Interviewer: What surface does the binder cover on this target, an HTH LytTR-type domain-containing protein?

The target sequence is MRVNFYIDPEHDEHVDFFLKRIEPWHQQIAVNLQQDTTFIWGYREETAAPLEFKKIIRFYTENKYVFCNTTSQGDFKVKMRIYQLVKQLPEQFIQVSSSEIVNFNFVDHLEMSSAGTIIIRLNNNQTALVSRRFVKELKRRLNL

The starting minibinder, of 63 residues, is DLPKDYDRAEQLGYDALKKSGKDTPESRKRVRRILFTIFSFLFAQADKHDFSDLQIQIVLNLQ

In silico complex, binder last:
Amino acid sequence: MRVNFYIDPEHDEHVDFFLKRIEPWHQQIAVNLQQDTTFIWGYREETAAPLEFKKIIRFYTENKYVFCNTTSQGDFKVKMRIYQLVKQLPEQFIQVSSSEIVNFNFVDHLEMSSAGTIIIRLNNNQTALVSRRFVKELKRRLNL
Amino acid sequence: DLPKDYDRAEQLGYDALKKSGKDTPESRKRVRRILFTIFSFLFAQADKHDFSDLQIQIVLNLQ
């Protein structure tokens, strides 16, 4: 695969695909480039579904795979790594450990122990533990 | 290897911003957004397609 970038203030922003033939998924890319992306692809065996960010509760790792948990459709596999997701996700998504990202729009409250640990209580009664190395960054992101 | 191609494309985007004198947090975010959109669909198609011959040109209008 080859990717080239050009900075040209005299032309409208665009992306050129050099294809032998156009397929339906190429046309989907063109549509989404005209607007902000609000979803990612989730996978189950042989199916793929568009998962809107507003319906994603968290991302986590299990057995070398990245998964996301959704409000109503259960869990899906995601083909991006945690470090790639952290760079790309909207600001409400905050990394809480090396292996977990939480959507803070689904946080009900934080439980702060006397030992300095932070437990996130989600609106669905699930919890997420903030690993010690991420506590300072989380407090900074939340202005705590 | 599609994850490596993603990382390389991001670095190429940043290098192009530096060469043009347009390297800002905002322009980097725009590079990341465009690449995220493209690669989200490439990952969705990776089981069915070989992307070794795919060529993509991205033109940014940065004033």

Designer: It covers the target's N-terminal strands and the neighboring helices and loops. The binder's strand pairs with two target strands, its second helix lies against hydrophobic residues such as the target's F17, W25, W41 and M80, and its first helix reaches the target's V3 and Q84. All structures and binding effects here come from prediction, so they are plausible estimates rather than measurements.

Interviewer: What happens in the first step, F43R?

Designer: Predicted binding is reduced, so the starting sequence remains the working design. The binder's F43, in the second helix, rests against the target's K79 and M80. With arginine the complex cannot be placed reliably, so there are no new contacts to read. A positive charge may be a poor substitute for a ring beside lysine and methionine.

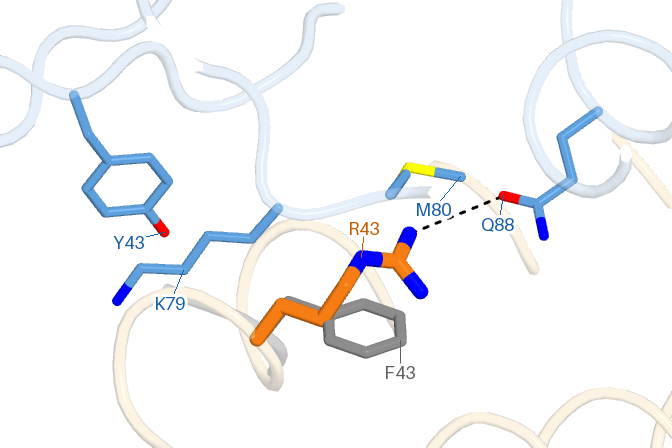
The F43R edit, with the old side chain in gray, the new one in orange, and target residues Y43, K79, M80 and Q88 in blue. Only one of the repeated predictions is pictured each time, with dashes for its possible hydrogen bonds; the text follows the consensus of the predictions, so the two can differ.

Interviewer: And D5I, in the first helix?

Designer: Predicted binding is essentially unchanged, and the edit is not kept. Both side chains touch the target's M1, so extra hydrophobicity seems to add little here.

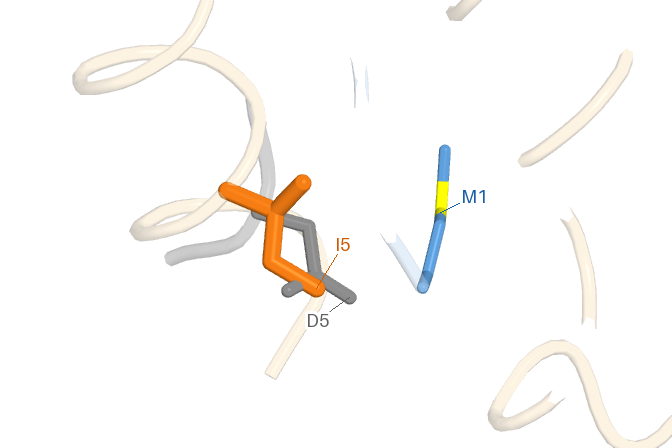
The D5I edit beside the target's M1.

Interviewer: What does A44M do in the second helix?

Designer: It scores above the working design and is carried forward. Alanine touches the target's W41 and Y43, with a backbone hydrogen bond to Y43, while methionine at this step touches only W41. A long, flexible side chain may cover the indole ring better, though the contacts alone don't explain the gain.

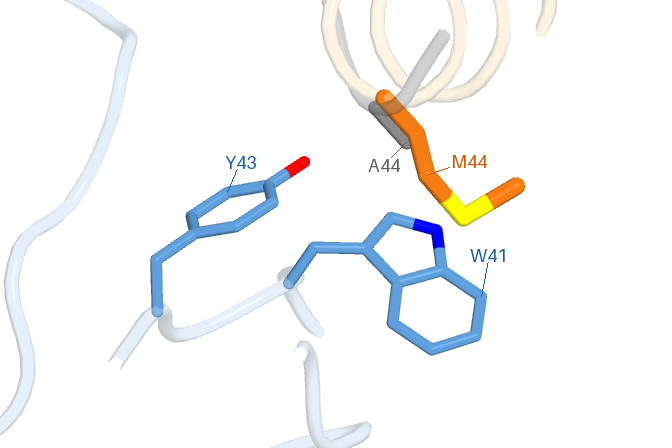
The A44M edit with the target's W41 and Y43.

Interviewer: How about L42R together with L54Y?

Designer: The pair is inferior by the score, and both leucines stay. In the binder's loop, Y54 keeps the backbone bond to the target's R2 and adds contacts with its M1, L19, W25 and H26. In the second helix, R42 still touches the target's M1 but loses W25. A charge in that hydrophobic spot may outweigh what tyrosine adds, but neither edit is tested alone.

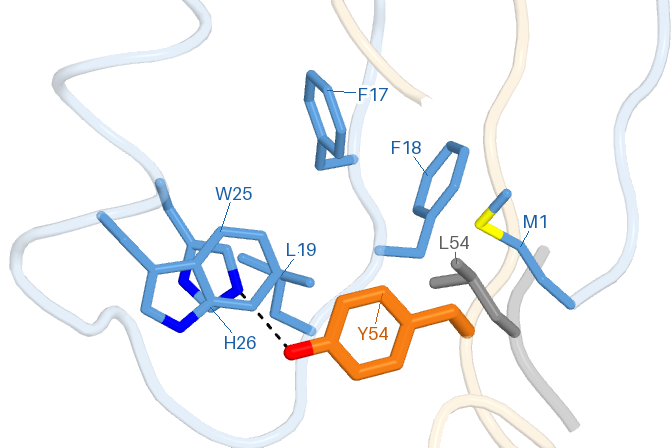
The L54Y edit among the target's M1, L19, W25 and H26.

Interviewer: What comes of A16E with S40N?

Designer: Predicted binding is improved, and both join the working design. In the second helix, S40 only grazes the target, whereas N40 hydrogen-bonds to the backbone of the target's F39 and W41 and lies against its I40. An amide can both donate and accept hydrogen bonds, which suits exposed backbone. In the first helix, E16 keeps alanine's contact with the target's F5 and also reaches I7. Either edit could be responsible.

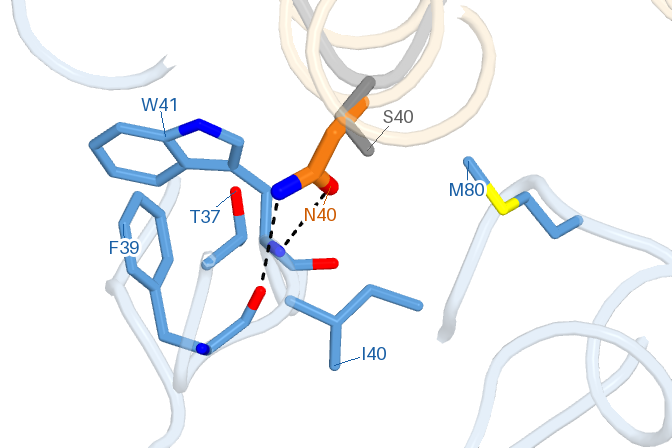
The S40N edit with the target's F39, I40 and W41.

Interviewer: And changing position 16 again, E16H, along with K22E?

Designer: That scores below the working design and is dropped. H16 still touches the target's F5 and I7, adding a hydrogen bond to the F5 backbone, and the binder's loop residue 22 touches I7 either way. These contacts don't account for the decline, though the altered charges might.

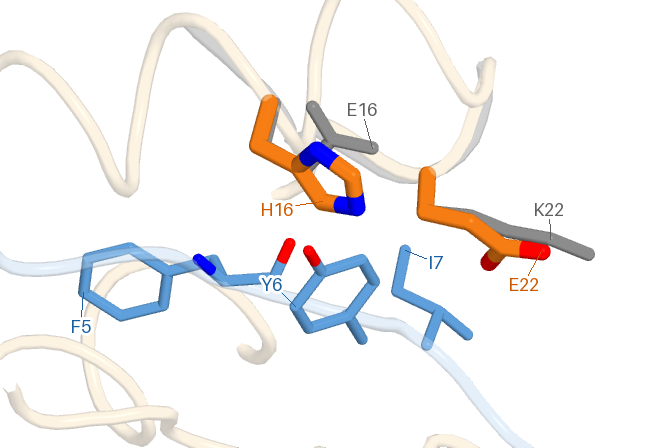
The E16H and K22E edits near the target's F5, Y6 and I7.

Interviewer: What about Y6W in the binder's first helix?

Designer: Predicted binding is reduced, so tyrosine stays. Both rings lie against the target's M80 and Q84, but with tryptophan the binder's neighboring D7 loses its hydrogen bond to Q84. The larger ring may nudge this part of the helix out of position.

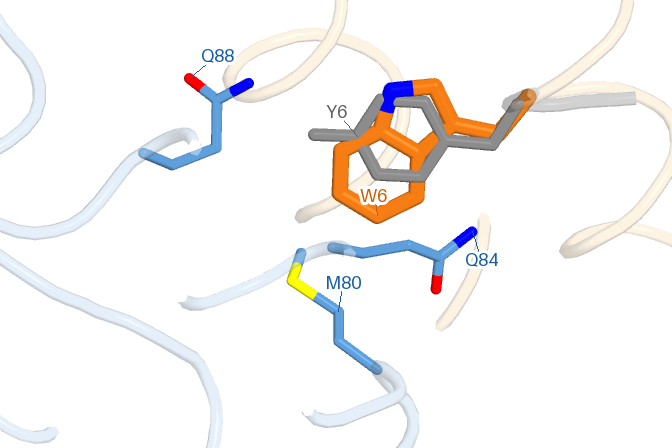
The Y6W edit with the target's M80, Q84 and Q88.

Interviewer: How does I38Y fare in the second helix?

Designer: It scores far below the working design and is discarded. Isoleucine fits against the target's strand residues V15 and F17, while tyrosine meets its helix residues I29 and L33 instead. The binder's F41 also loses the target's N32, F39 and W41. The ring is probably too big for the site, unsettling the next turn of the helix.

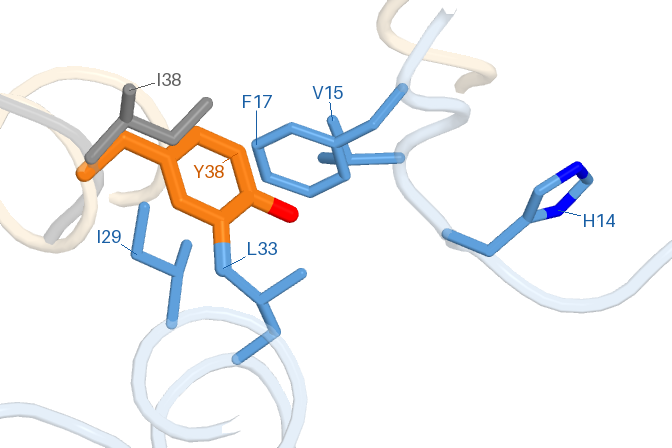
The I38Y edit among the target's V15, F17, I29 and L33.

Interviewer: And A9W combined with L62S?

Designer: By the score this is inferior, and neither is kept. In the first helix, A9 touches the target's V3, and tryptophan spreads onto its M1 and R2 too. In the binder's tail, serine all but gives up leucine's contact with the target's I7. Crowding at one site or lost hydrophobic cover at the other could explain it.

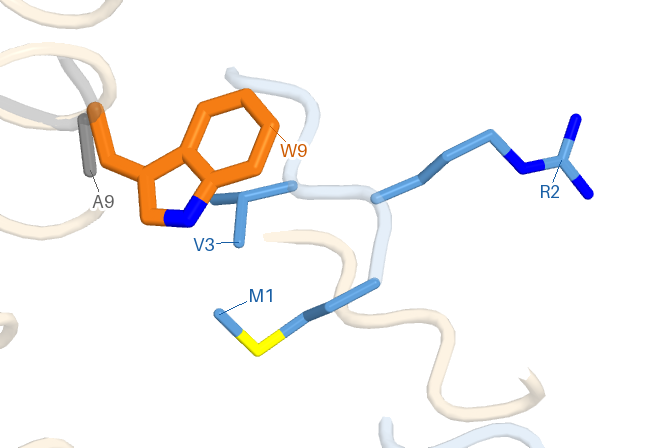
The A9W edit beside the target's M1, R2 and V3.

Interviewer: What does I58F do in the binder's strand?

Designer: It reduces predicted binding, so isoleucine remains. Phenylalanine preserves the backbone bonds to the target's N4 and Y6 and the contacts with its F5 and V15, and adds V3. However, the binder's L12 loses the target's F5, and the binder's F41 loses the target's F39 and W41. The added bulk seems to displace other parts of the interface.

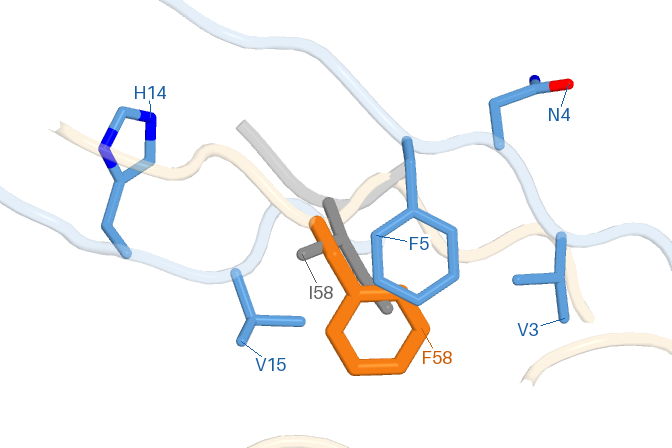
The I58F edit with the target's V3, F5 and V15.

Interviewer: In the same strand, what about I56H with N61L?

Designer: Predicted binding is greatly reduced, and the working design stands. I56 touches the target's V3 and F17 and pairs with the backbone of its R2 and N4. Histidine keeps only the R2 bond and moves against the target's L19. L61 trades asparagine's hydrogen bond to the target's H11 backbone for backbone pairing with its H14. Both ends of the strand appear disturbed, so the blame can't be divided.

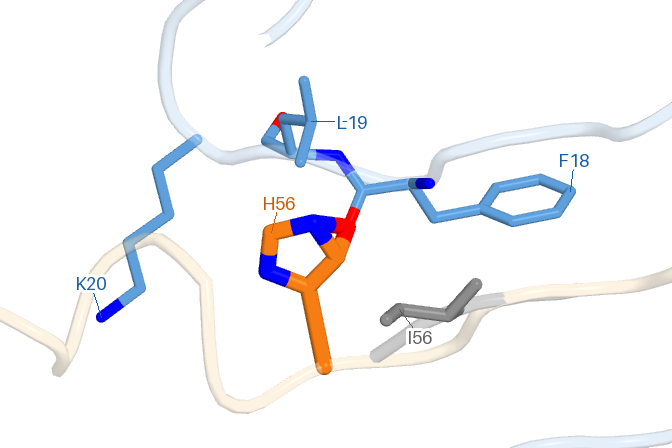
The I56H edit, with the old binder laid onto the new pose, near the target's F18, L19 and K20.

Interviewer: And F36R, in the second helix?

Designer: It is far inferior by the score and is left out. Phenylalanine sits among the target's T37, I40, F53, M80 and Q88. Arginine retains only F53 and Q88, with a hydrogen bond to the Q88 backbone, and the binder's N40 loses its bond to the target's W41. A new polar bond probably cannot pay for putting a charge in a largely hydrophobic pocket.

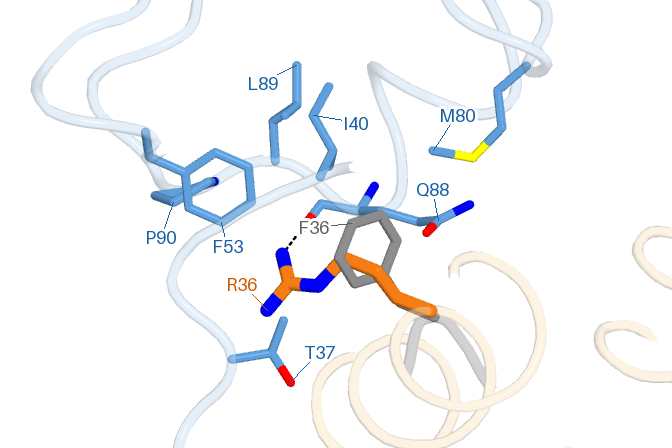
The F36R edit among the target's T37, I40, F53, M80 and Q88.

Interviewer: What is the effect of L12V in the first helix?

Designer: The variant scores below the working design, which keeps its leucine. L12 reaches the target's F5, while the shorter valine hardly brushes it. Reach likely matters, and valine is also less comfortable in a helix.

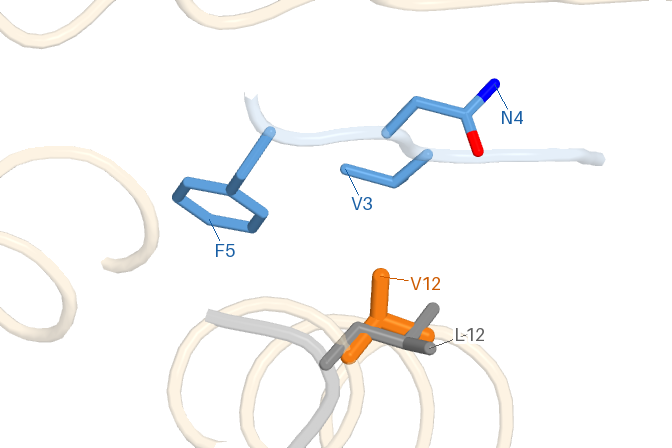
The L12V edit with the target's V3, N4 and F5.

Interviewer: How do P3D and T37I do together?

Designer: They are superior by the score, and both are carried forward. In the second helix, I37 gives up threonine's hydrogen bond to the target's T37 but stays against its N32 and L33, where a more hydrophobic side chain may fit better. In the first helix, D3 exchanges proline's backbone bond to the target's Q84 for contact with its oppositely charged R81. The binder's R30 also gains a salt bridge to the target's D36. Each edit's share is unknown.

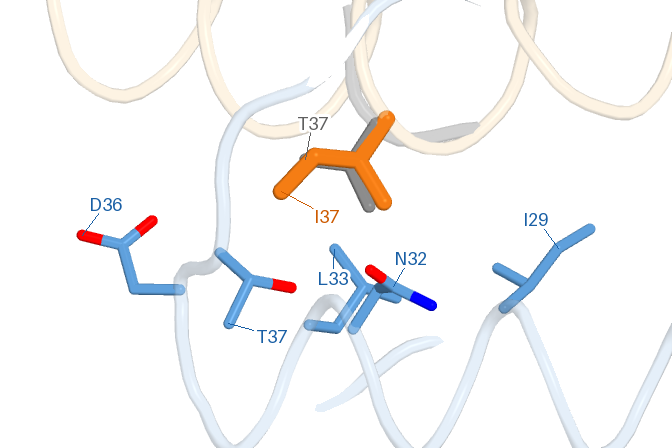
The T37I edit near the target's N32, L33, D36 and T37.

Interviewer: What about Q57N in the strand?

Designer: Predicted binding is improved, making this the working design. Asparagine keeps the backbone pairing with the target's D16 and the contacts with its Y6 and F18, but the side-chain hydrogen bond switches from the target's D16 to its N4. The shorter amide may simply fit better between the two target strands.

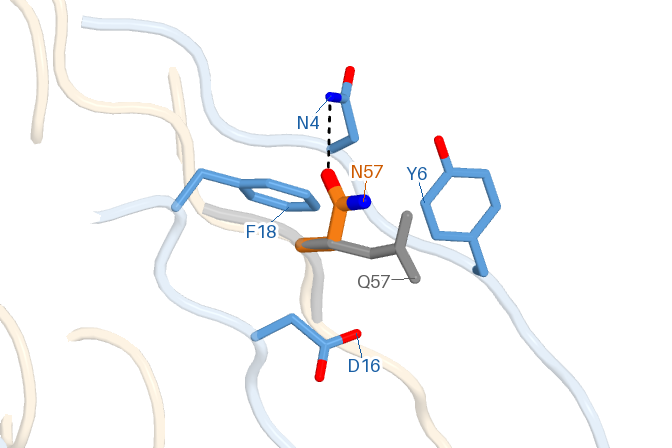
The Q57N edit with the target's N4, Y6, D16 and F18.

Interviewer: And Y6F in the binder?

Designer: It scores about level with the working design, which retains tyrosine. Phenylalanine makes the same contacts with the target's M80 and Q84, suggesting that the hydroxyl contributes little.

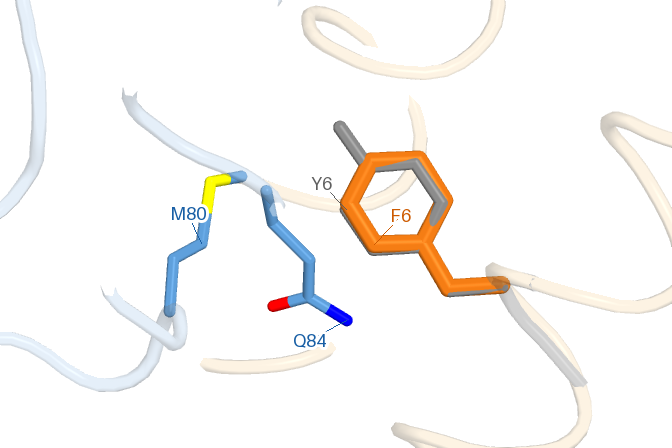
The Y6F edit beside the target's M80 and Q84.

Interviewer: What happens with Y6H plus N61I?

Designer: Predicted binding is sharply reduced, and neither is adopted. The binder's H6 keeps the target's Q84 but loses M80. I61 touches only the target's E13, whereas asparagine meets its P9, H11 and D12 and hydrogen-bonds to the H11 backbone. Isoleucine's side chain cannot make that bond, though either edit may drive the loss.

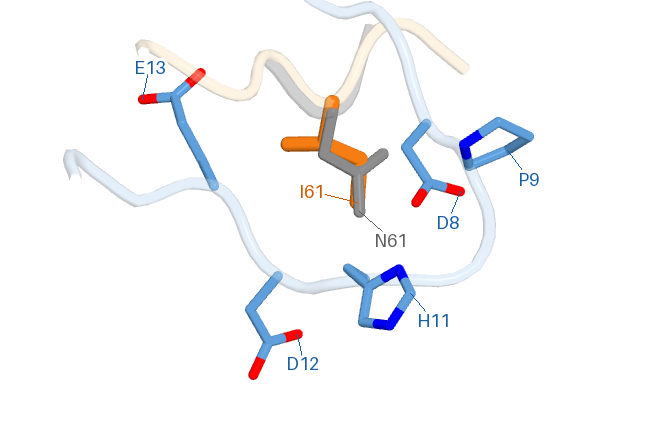
The N61I edit near the target's P9, H11, D12 and E13.

Interviewer: Which design is best overall?

Designer: The one carrying P3D, A16E, T37I, S40N, A44M and Q57N. It scores far above the start, and its interface is predicted with confidence.

Its sequence is DLDKDYDRAEQLGYDELKKSGKDTPESRKRVRRILFIIFNFLFMQADKHDFSDLQINIVLNLQ

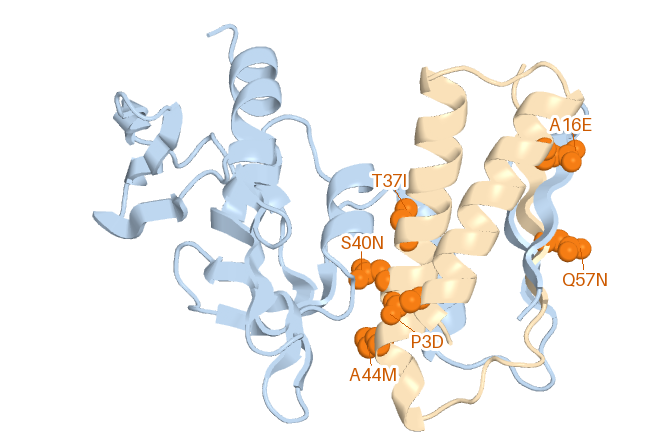
The whole final complex, with the target in pale blue, the binder in pale orange, and side chains that differ from the start as orange spheres.

Interviewer: So what does this target want from a binder?

Designer: The predictions favor a strand paired between the target's strands, backed by closely fitted hydrophobic side chains. On the binder, that means F36 in the pocket formed by the target's I40, F53 and M80, F43 against the target's M80, and isoleucine at 38 and 58. They also favor leucine at binder position 12, methionine at 44, tyrosine or phenylalanine at 6, and a short amide at 57.

Support for the binder's I37 and I56, its acidic D3 and E16, and its backbone-binding N40 and N61 is less direct, because it comes from paired edits. The predictions argue against arginine at binder positions 36 and 43, aromatic rings at 38 and 58, tryptophan at 6, and shortening 12 to valine. They favor side chains that fill their own site while leaving the neighboring contacts intact.